Designing a minibinder against an EF-hand protein from Onchocercidae

The surface this binder covers is a broad, mostly helical face of an EF-hand domain-containing protein from Onchocercidae, rich in aromatic and aliphatic side chains. The binder has 63 residues and two helices. All structures and binding outcomes here are predictions drawn from a modelled interface, and none has been measured.

Target sequence: MQMNMYNKILPEQHFTAGELRALYRTFKDMLPICRNSFRDLYANIFPHGDAEQFADLIFDGIVRERAEFVTFTDFIKTYSILLKGTMEEKLNWMYKIYDPESTGKIGWERIFRIITATDDLIGIRAIPIISPAQRVEQARQIVQKFDHENKGWISREDFMAMCSQDECILQSISALCTAIW

Starting binder: MSRREIYRKEREELEKKLEKLIEEIKEAEKSGGDGEKKSEKRFELFFVLLKLPVVEVVEVVSD

In silico complex, binder last:
């Protein structure tokens, strides 16, 4: 007797079976997506700069470790969190971008990569260019700013405090996702 | 212009894009006929939703 594959594939997601069928029909021709195609999609949607590094940061946050493709399962798990997830689930998703190996320690190198990728994606829209050395210094100062105990890194607790201090991070995702569904 | 202000303007542009996509998806649902156009808009929405919180954190940590 065949089991319902949707129920087996997506146990942690928040969509009903009917919603999953509609989403599958919507996205079946677009998934799975390899890294290069994911980069191209990001570049098409955000064409003012160089999307490659930003797309890679996001790709690595969506897929299972060392996966070569964003599958429908990966897409739905992430999409479910962004649209319907609890605040804790959304914060955990965001934290994974900053600490993908779950070390508990966000160093200046990770901050540098995220700022660089973000600046590259924004591109030519009137951003003053700063040197790599200046960006390293910026990244080190950000770590120092939030590392109140002078450990040399931002802890998970420091990261969560940062996010909780800015209602826009939390409210924009929750309010807009509610409006969509 | 400060680094924080640069990222704030990018966040505001993303929020406008998100609102527009939501309106377009709602209009496509009322029209009832263009499944491919709705699919493309929902996929674009996914990419905007992925970018927005990262830009917001970069904004907060700047300056």
């Amino acid at each position: 007797m065949q089991m319902n594959m949707y129920n087996k594939i997506l146990p942690e997601q928040h969509f009903t079976a009917g919603e999953l069928r509609a989403l599958y029909r919507t996205f079946k021709d677009m998934l799975p997506i390899c890294r290069n195609s994911f980069r191209d999609l990001y570049a098409n949607i955000f064409p003012h700069g160089d999307a490659e590094q930003f797309a890679d940061l996001i790709f690595d946050g969506i897929v299972r470790e060392r996966a070569e493709f964003v599958t429908f399962t990966d897409f739905i798990k992430t999409y479910s969190i962004l649209l319907k997830g609890t605040m804790e689930e959304k914060l955990n998703w965001m934290y994974k971008i900053y600490d993908p190996e779950s070390t508990g320690k966000i160093g200046w190198e990770r901050i540098f990569r995220i700022i660089t990728a973000t600046d590259d994606l924004i591109g030519i829209r009137a951003i003053p260019i700063i040197s790599p050395a200046q960006r390293v210094e910026q990244a080190r100062q950000i770590v120092q700013k939030f590392d109140h105990e002078n450990k040399g890194w931002i802890s998970r607790e420091d990261f969560m405090a940062m996010c909780s201090q800015d209602e826009c991070i939390l409210q924009s995702i929750s309010a807009l996702c509610t409006a969509i569904w | 212009m400060s680094r924080r202000e640069i990222y704030r303007k990018e966040r505001e542009e993303l929020e406008k894009k998100l609102e527009k996509l939501i309106e377009e998806i709602k209009e496509a649902e009322k029209s009832g006929g263009d499944g491919e156009k709705k699919s493309e808009k929902r996929f674009e929405l996914f990419f905007v939703l992925l970018k927005l919180p990262v830009v917001e954190v970069v904004e907060v940590v700047s300056d």

Every substitution is in the binder. Each mutant is built on the best design so far, initially the starting binder, and compared with it.

Q: In helix 1, E10 lies against target I122 and forms a salt bridge with target R125. In helix 2, V58 grazes target Y98, I114, I115 and T118. Do E10W and V58F together compromise predicted binding?

A: Yes, predicted binding is severely compromised, so neither is kept. W10 still meets target I122 but loses the salt bridge, while F58 presses against target Y98, I114 and I115. The lost charge pair or crowding by the ring could be responsible.

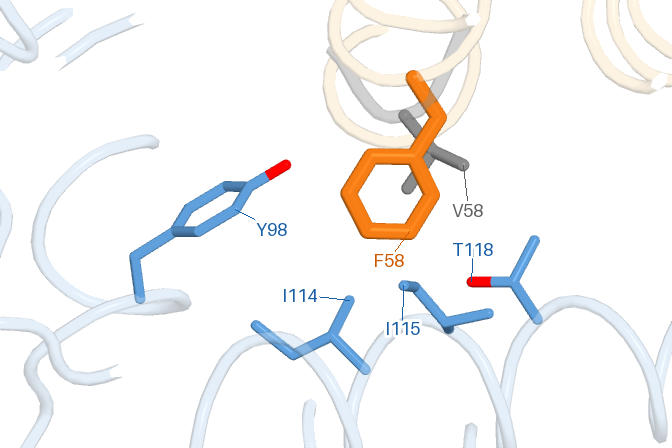
V58F beside target Y98, I114, I115 and T118, with the old side chain gray, the new one orange and target residues blue. These views use one predicted model apiece and draw its polar contacts as dashes; only those that persist from model to model count as bonds in the text.

Q: Binder F43 nestles among target F27, M30, L31, I33, L41 and F75, and neighbouring E44 rests on target I45. Is weaker binding predicted with F43V and E44T?

A: Yes, much weaker binding is predicted. V43 reaches only target F27, and T44 hardly meets target I45. Emptying the hydrophobic pocket is a likely cause, though both new residues also branch at the beta carbon, which helices tend to disfavor.

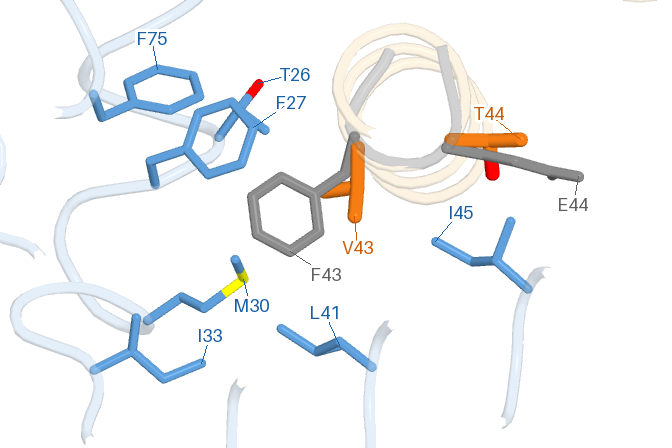
F43V and E44T with target F27, M30, I33, L41, I45 and F75.

Q: In helix 2, S39 contacts target T26, and L52 brushes target S172 and L176. How would you characterise the impact of S39N and L52F on the bound state?

A: It is predicted to be destabilised. N39 adds target L23, F52 only skims target S172, and binder F43 loses target I33 and L41. The larger side chains may unseat F43, but their effects cannot be separated.

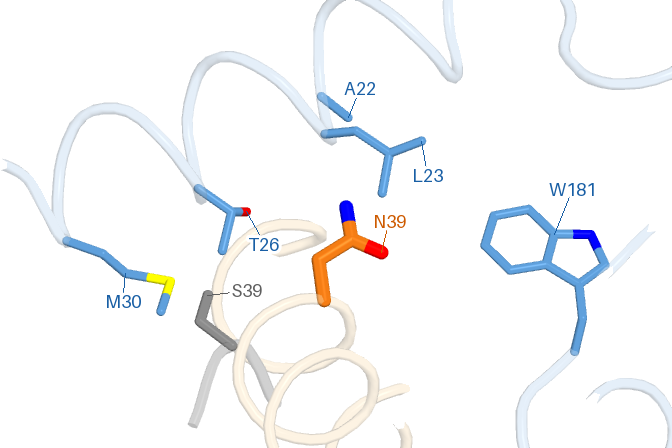
S39N near target A22, L23, T26, M30 and W181.

Q: E13 in helix 1 has no lasting contact with the target, and E40 in helix 2 just reaches target M30. Should I expect E13Q and E40Y to leave binding intact, or change it?

A: Expect a large change for the worse, with no reliable placement of the binder. The sparse original contacts do not explain this result.

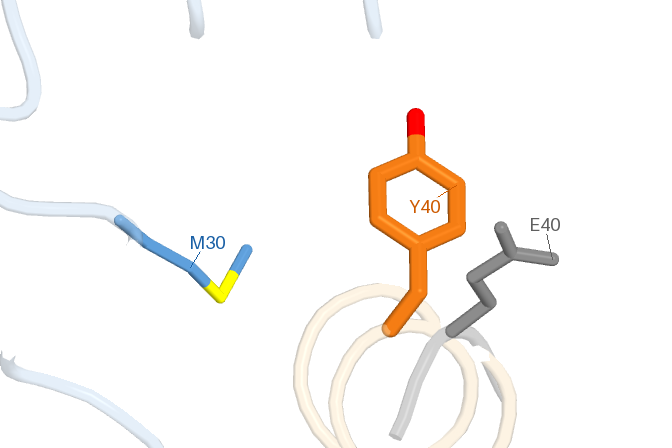
E40Y beside target M30.

Q: I22 in helix 1 leans on target I180. Does I22L do anything to predicted binding at all?

A: Not really: it is predicted to be about neutral and is not carried forward. L22 makes no persistent target contact, and a few other contacts fade while binder L49 gains target L82. The contact between position 22 and target I180 appears dispensable.

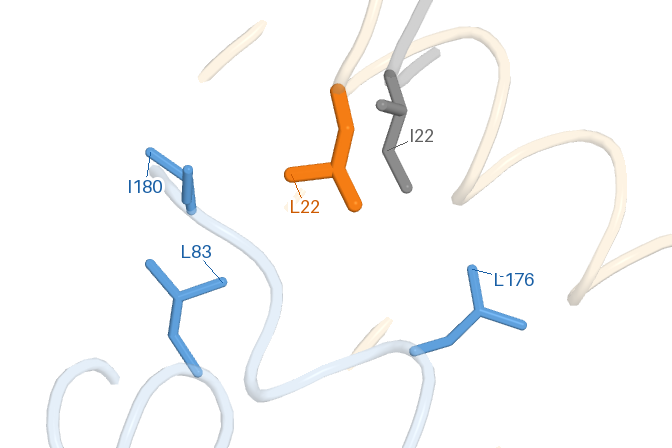
I22L near target L83, L176 and I180.

Q: R3, at the start of helix 1, forms a salt bridge with target D119 but also sits near the like charge of target R135. Tell me if R3E compromises modelled binding.

A: Yes, heavily in the prediction, and the mutant cannot be positioned with confidence. Glutamate might seem a good partner for target R135, but it would replace attraction to target D119 with repulsion, which probably matters more.

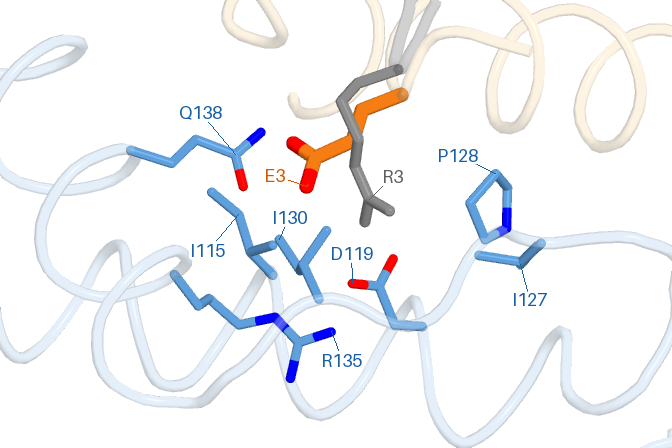
R3E laid onto the earlier design's pose, near target D119, I130, R135 and Q138.

Q: L18 in helix 1 makes no consistent target contact, while binder E44 touches target I45. Would a mutant with L18F and E44Q be expected to bind less well?

A: Yes, weaker binding is expected. F18 reaches target L176 and I180, and Q44 stays on target I45, but binder L45 loses target I180 and binder V57 loses target I169. The ring may simply displace existing packing, although Q44 could contribute.

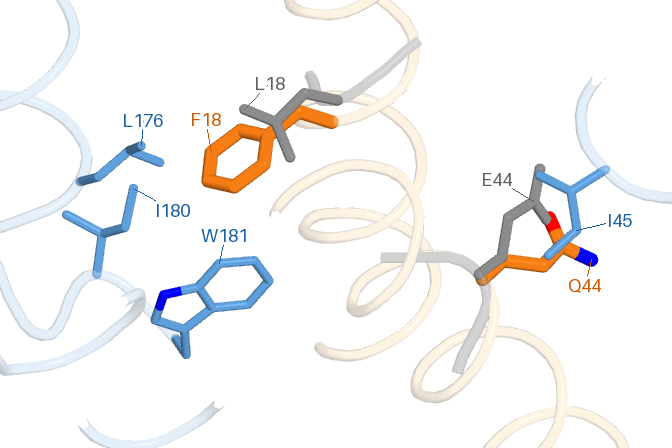
L18F and E44Q with target I45, L176, I180 and W181.

Q: L14 in helix 1 sits against target F46. What impact does L14Y have on the bound state?

A: The modelled bound state is strongly destabilised. Y14 still touches target F46, but binder K17 loses that ring, binder L50 loses target I62, and other contacts rearrange. Tyrosine is probably too bulky for a space that suits leucine.

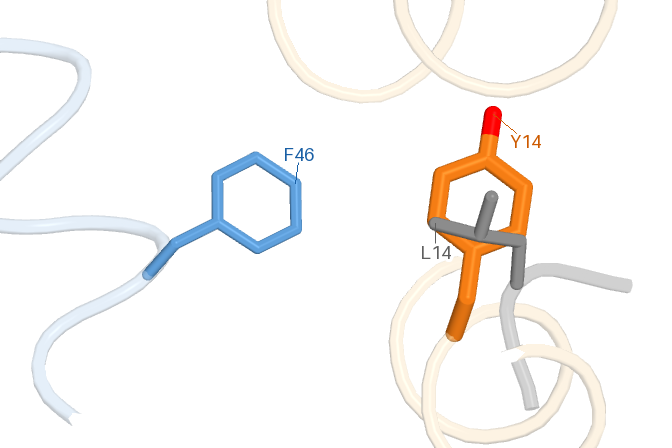
L14Y against target F46.

Q: In helix 2, P53 fits against target W93, M94 and I173, and V55 lightly touches target T118. Should I expect P53S and V55A to change binding?

A: Yes, predicted binding changes greatly for the worse. S53 retains only target W93, A55 falls out of contact, and the binder shifts on the target. Both substitutions remove nonpolar surface, and losing proline may also alter the shape of the helix.

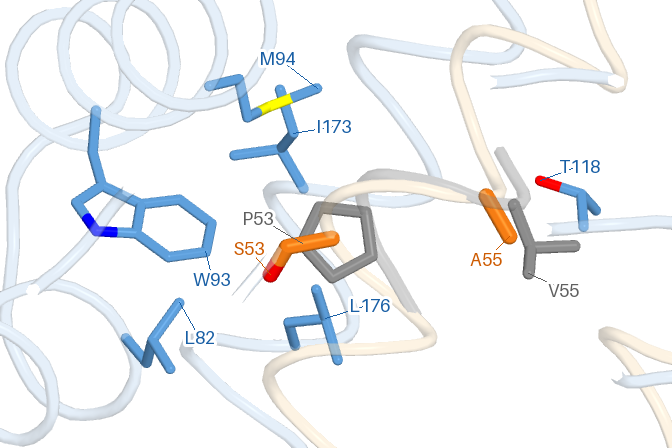
P53S and V55A among target W93, M94, T118 and I173.

Q: Binder L49 skirts target Y79, L82 and L83, while binder L50 is tucked against target I58, I62, L82 and W93. Do L49R and L50Y do anything to computed binding?

A: Yes, they are predicted to weaken it sharply, and no trustworthy binding arrangement emerges. A charge beside nonpolar residues and a large ring in a leucine-sized space are both plausible culprits.

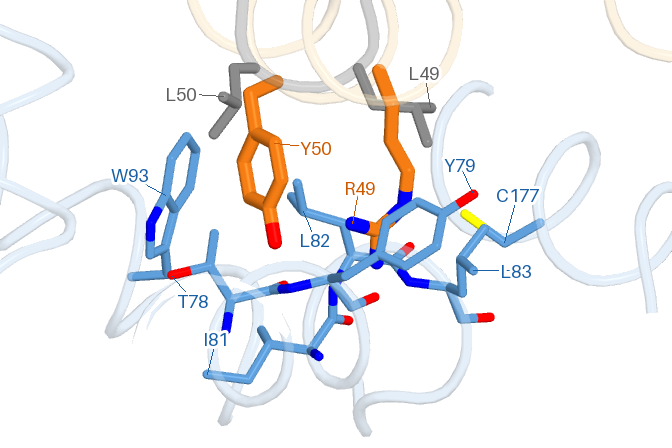
L49R and L50Y laid onto the earlier design's pose, near target Y79, L82, L83 and W93.

Q: Binder L52 has only glancing contact with target S172 and L176. Tell me if L52D is predicted to compromise binding.

A: Yes, computed binding suffers badly, and the binder's placement becomes uncertain. Aspartate puts a charge in a hydrophobic stretch and supports helices poorly, either of which could matter more than those light contacts suggest.

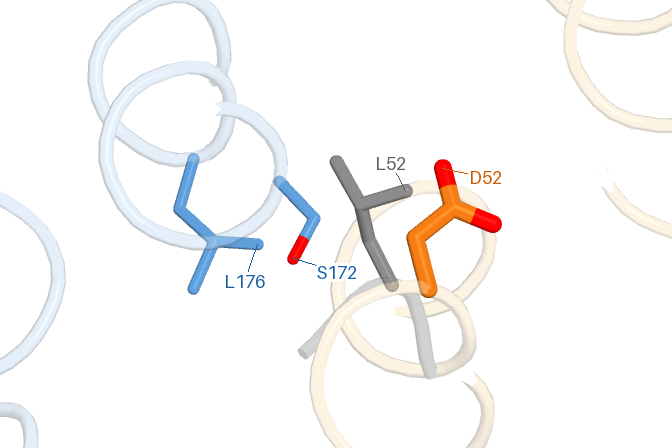
L52D beside target S172 and L176.

Q: Take the same L52, at the fringe of target S172 and L176. Would weaker binding be expected with L52V?

A: Yes, far weaker binding is predicted, again without a dependable pose. Staying hydrophobic is evidently not enough. With aspartate, valine and the earlier paired phenylalanine all faring worse, leucine's shape and helix preference may be what counts, though the contacts do not settle it.

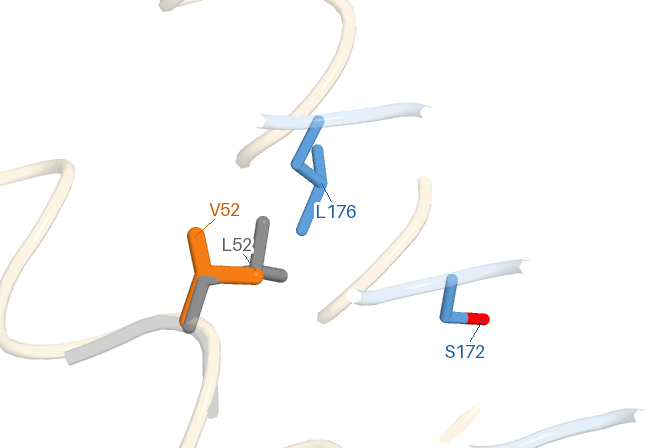
L52V beside target S172 and L176.

Q: Binder I22 touches target I180. Binder F47 is cradled by target F38, L41, Y42 and I45, with a backbone hydrogen bond to that tyrosine. How would you characterise the impact of I22Q and F47D?

A: The bound state is predicted to be greatly destabilised, and its geometry is in doubt. Placing a carboxylate in an aromatic pocket is the likelier cause, since position 22 lost its contact harmlessly in I22L, but neither substitution is tested alone.

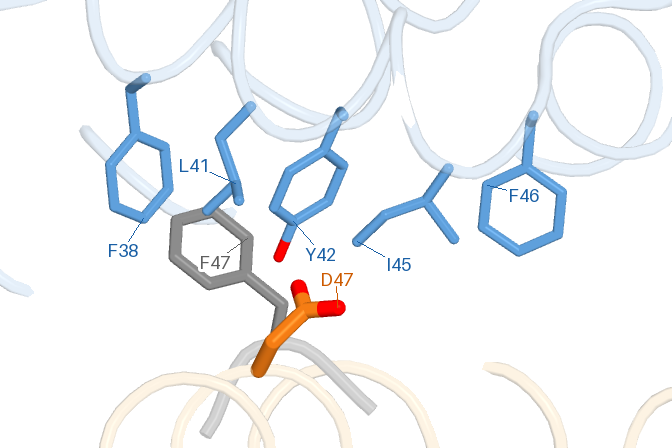
F47D among target F38, L41, Y42, I45 and F46.

Q: I6 in helix 1 contacts target I127. E56 in helix 2 lies along target I169 and S172, hydrogen bonding to the serine. Should I expect I6V and E56R to leave binding intact?

A: No, expect it to become much worse, with no convincing pose. Arginine reverses the charge at 56 and adds bulk, while valine shortens the reach at 6. Either could disturb the fit.

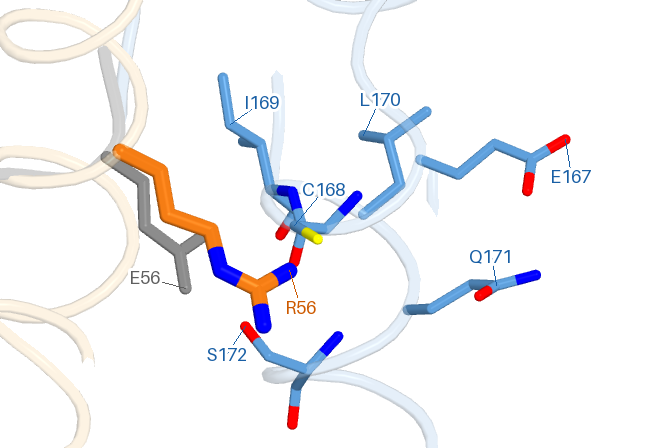
E56R laid onto the earlier design's pose, near target E167, I169, L170 and S172.

Q: E19 in helix 1 has no regular partner on the target, and V57 in helix 2 meets target Y98 and I169. Do E19K and V57L do anything to modelled binding?

A: Yes, they are predicted to strengthen it, and this mutant becomes the best design so far. L57 keeps the old contacts and extends to target M94 and F159, while K19 stays clear of the target. Fuller occupation of the hydrophobic pocket is the likely reason, though an indirect benefit from K19 cannot be excluded.

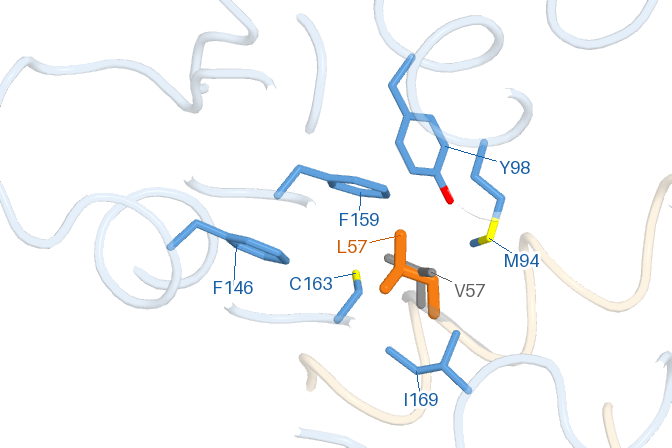
V57L among target M94, Y98, F146, F159, C163 and I169.

Q: In this updated design, binder E44 rests on target I45, and binder E56 hydrogen bonds to target S172 and the backbone of target L170. Tell me if E44M and E56I compromise computed binding.

A: No, predicted binding is about the same, and neither is adopted. M44 keeps target I45, I56 lies against target S172, and binder L52 gains target L176. The hydrogen bonds at 56 seem replaceable, unless the two substitutions offset each other.

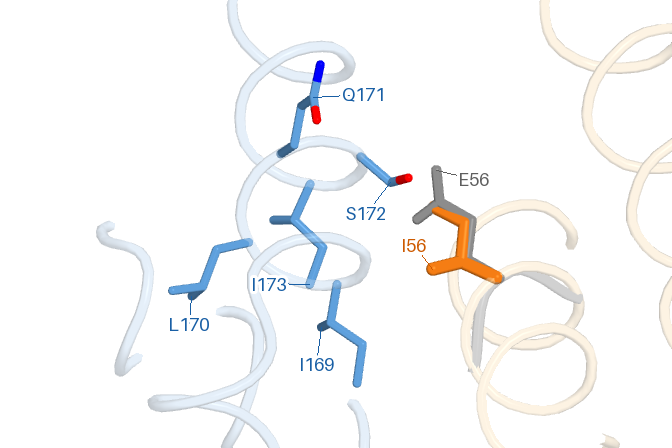
E56I near target I169, L170, Q171, S172 and I173.

Q: With binder E44 still against target I45, is the E44V mutant predicted to bind less well than the best design so far?

A: Yes, weaker binding is predicted. V44 still touches target I45, so the contacts offer no explanation. A long, helix-friendly side chain may be preferred. That fits the tolerated methionine and the poor threonine mutant, and would attribute the glutamine mutant's decline to L18F, but all of those carried a second substitution.

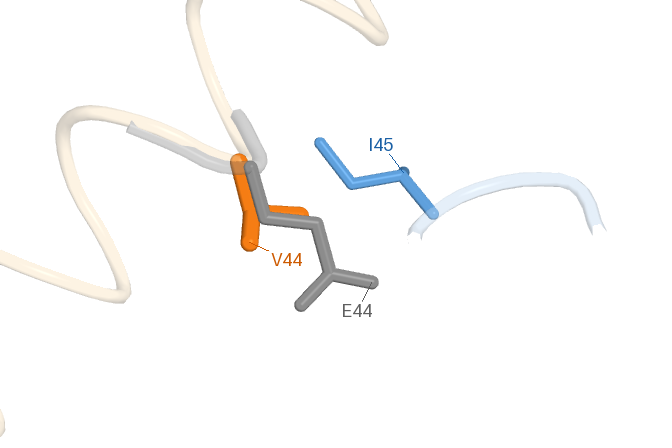
E44V against target I45.

Q: Binder L50 now sits against target I58, L82 and W93. How would you characterise the impact of L50T on the bound state?

A: It is predicted to be stabilised, and L50T is kept. T50 retains those neighbours and hydrogen bonds to target Y42, while binder F47 loses its backbone bond to that tyrosine and binder P53 loses target W93. Threonine probably suits the pocket by combining a compact nonpolar surface with a hydroxyl partner for the tyrosine. A preference for compactness also fits the earlier mutant containing L50Y.

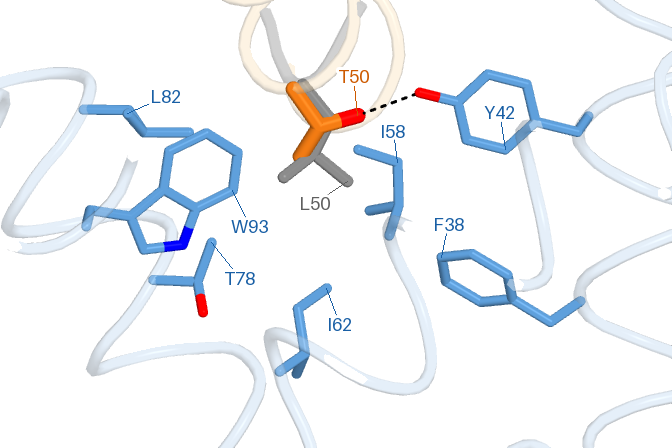
L50T among target F38, Y42, I58, I62, T78, L82 and W93.

The best design overall carries E19K, L50T and V57L. Its modelled interface is confident, and it is predicted to bind far better than the starting binder.

Final binder: MSRREIYRKEREELEKKLKKLIEEIKEAEKSGGDGEKKSEKRFELFFVLTKLPVVELVEVVSD

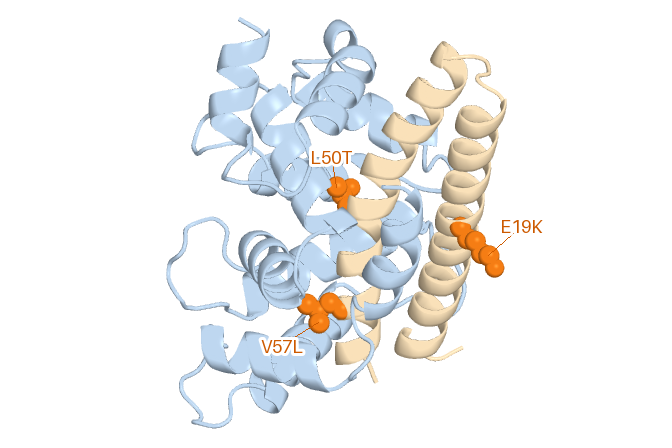
The whole final complex, with the target pale blue, the binder pale orange and side chains that differ from the start as orange spheres.

The predictions favor a hydrophobic helix 2 as the core of the interface. Binder F43 fills the pocket around target F27, M30 and F75, and binder F47 the one around target F38, L41 and Y42. Binder F46, never varied, lies against target I62, F75 and Y79. Further along, the models favor a small hydrogen-bonding threonine at 50, leucine at 52, proline at 53 and a leucine at 57 that reaches target M94 and F159. The evidence for 43, 47, 53 and 57 comes from paired substitutions and is less certain.

On helix 1, the predictions favor a positive charge at 3 facing target D119 and leucine at 14 against target F46. Across the binder, positions 22 and 56 appear to allow some latitude, and 44 seems to prefer a long, unbranched side chain. The predictions argue against shrinking the aromatic anchors, putting charges into the hydrophobic core, or adding large rings merely to gain contact. They also counsel against treating a lightly touching residue such as binder L52 as free to change.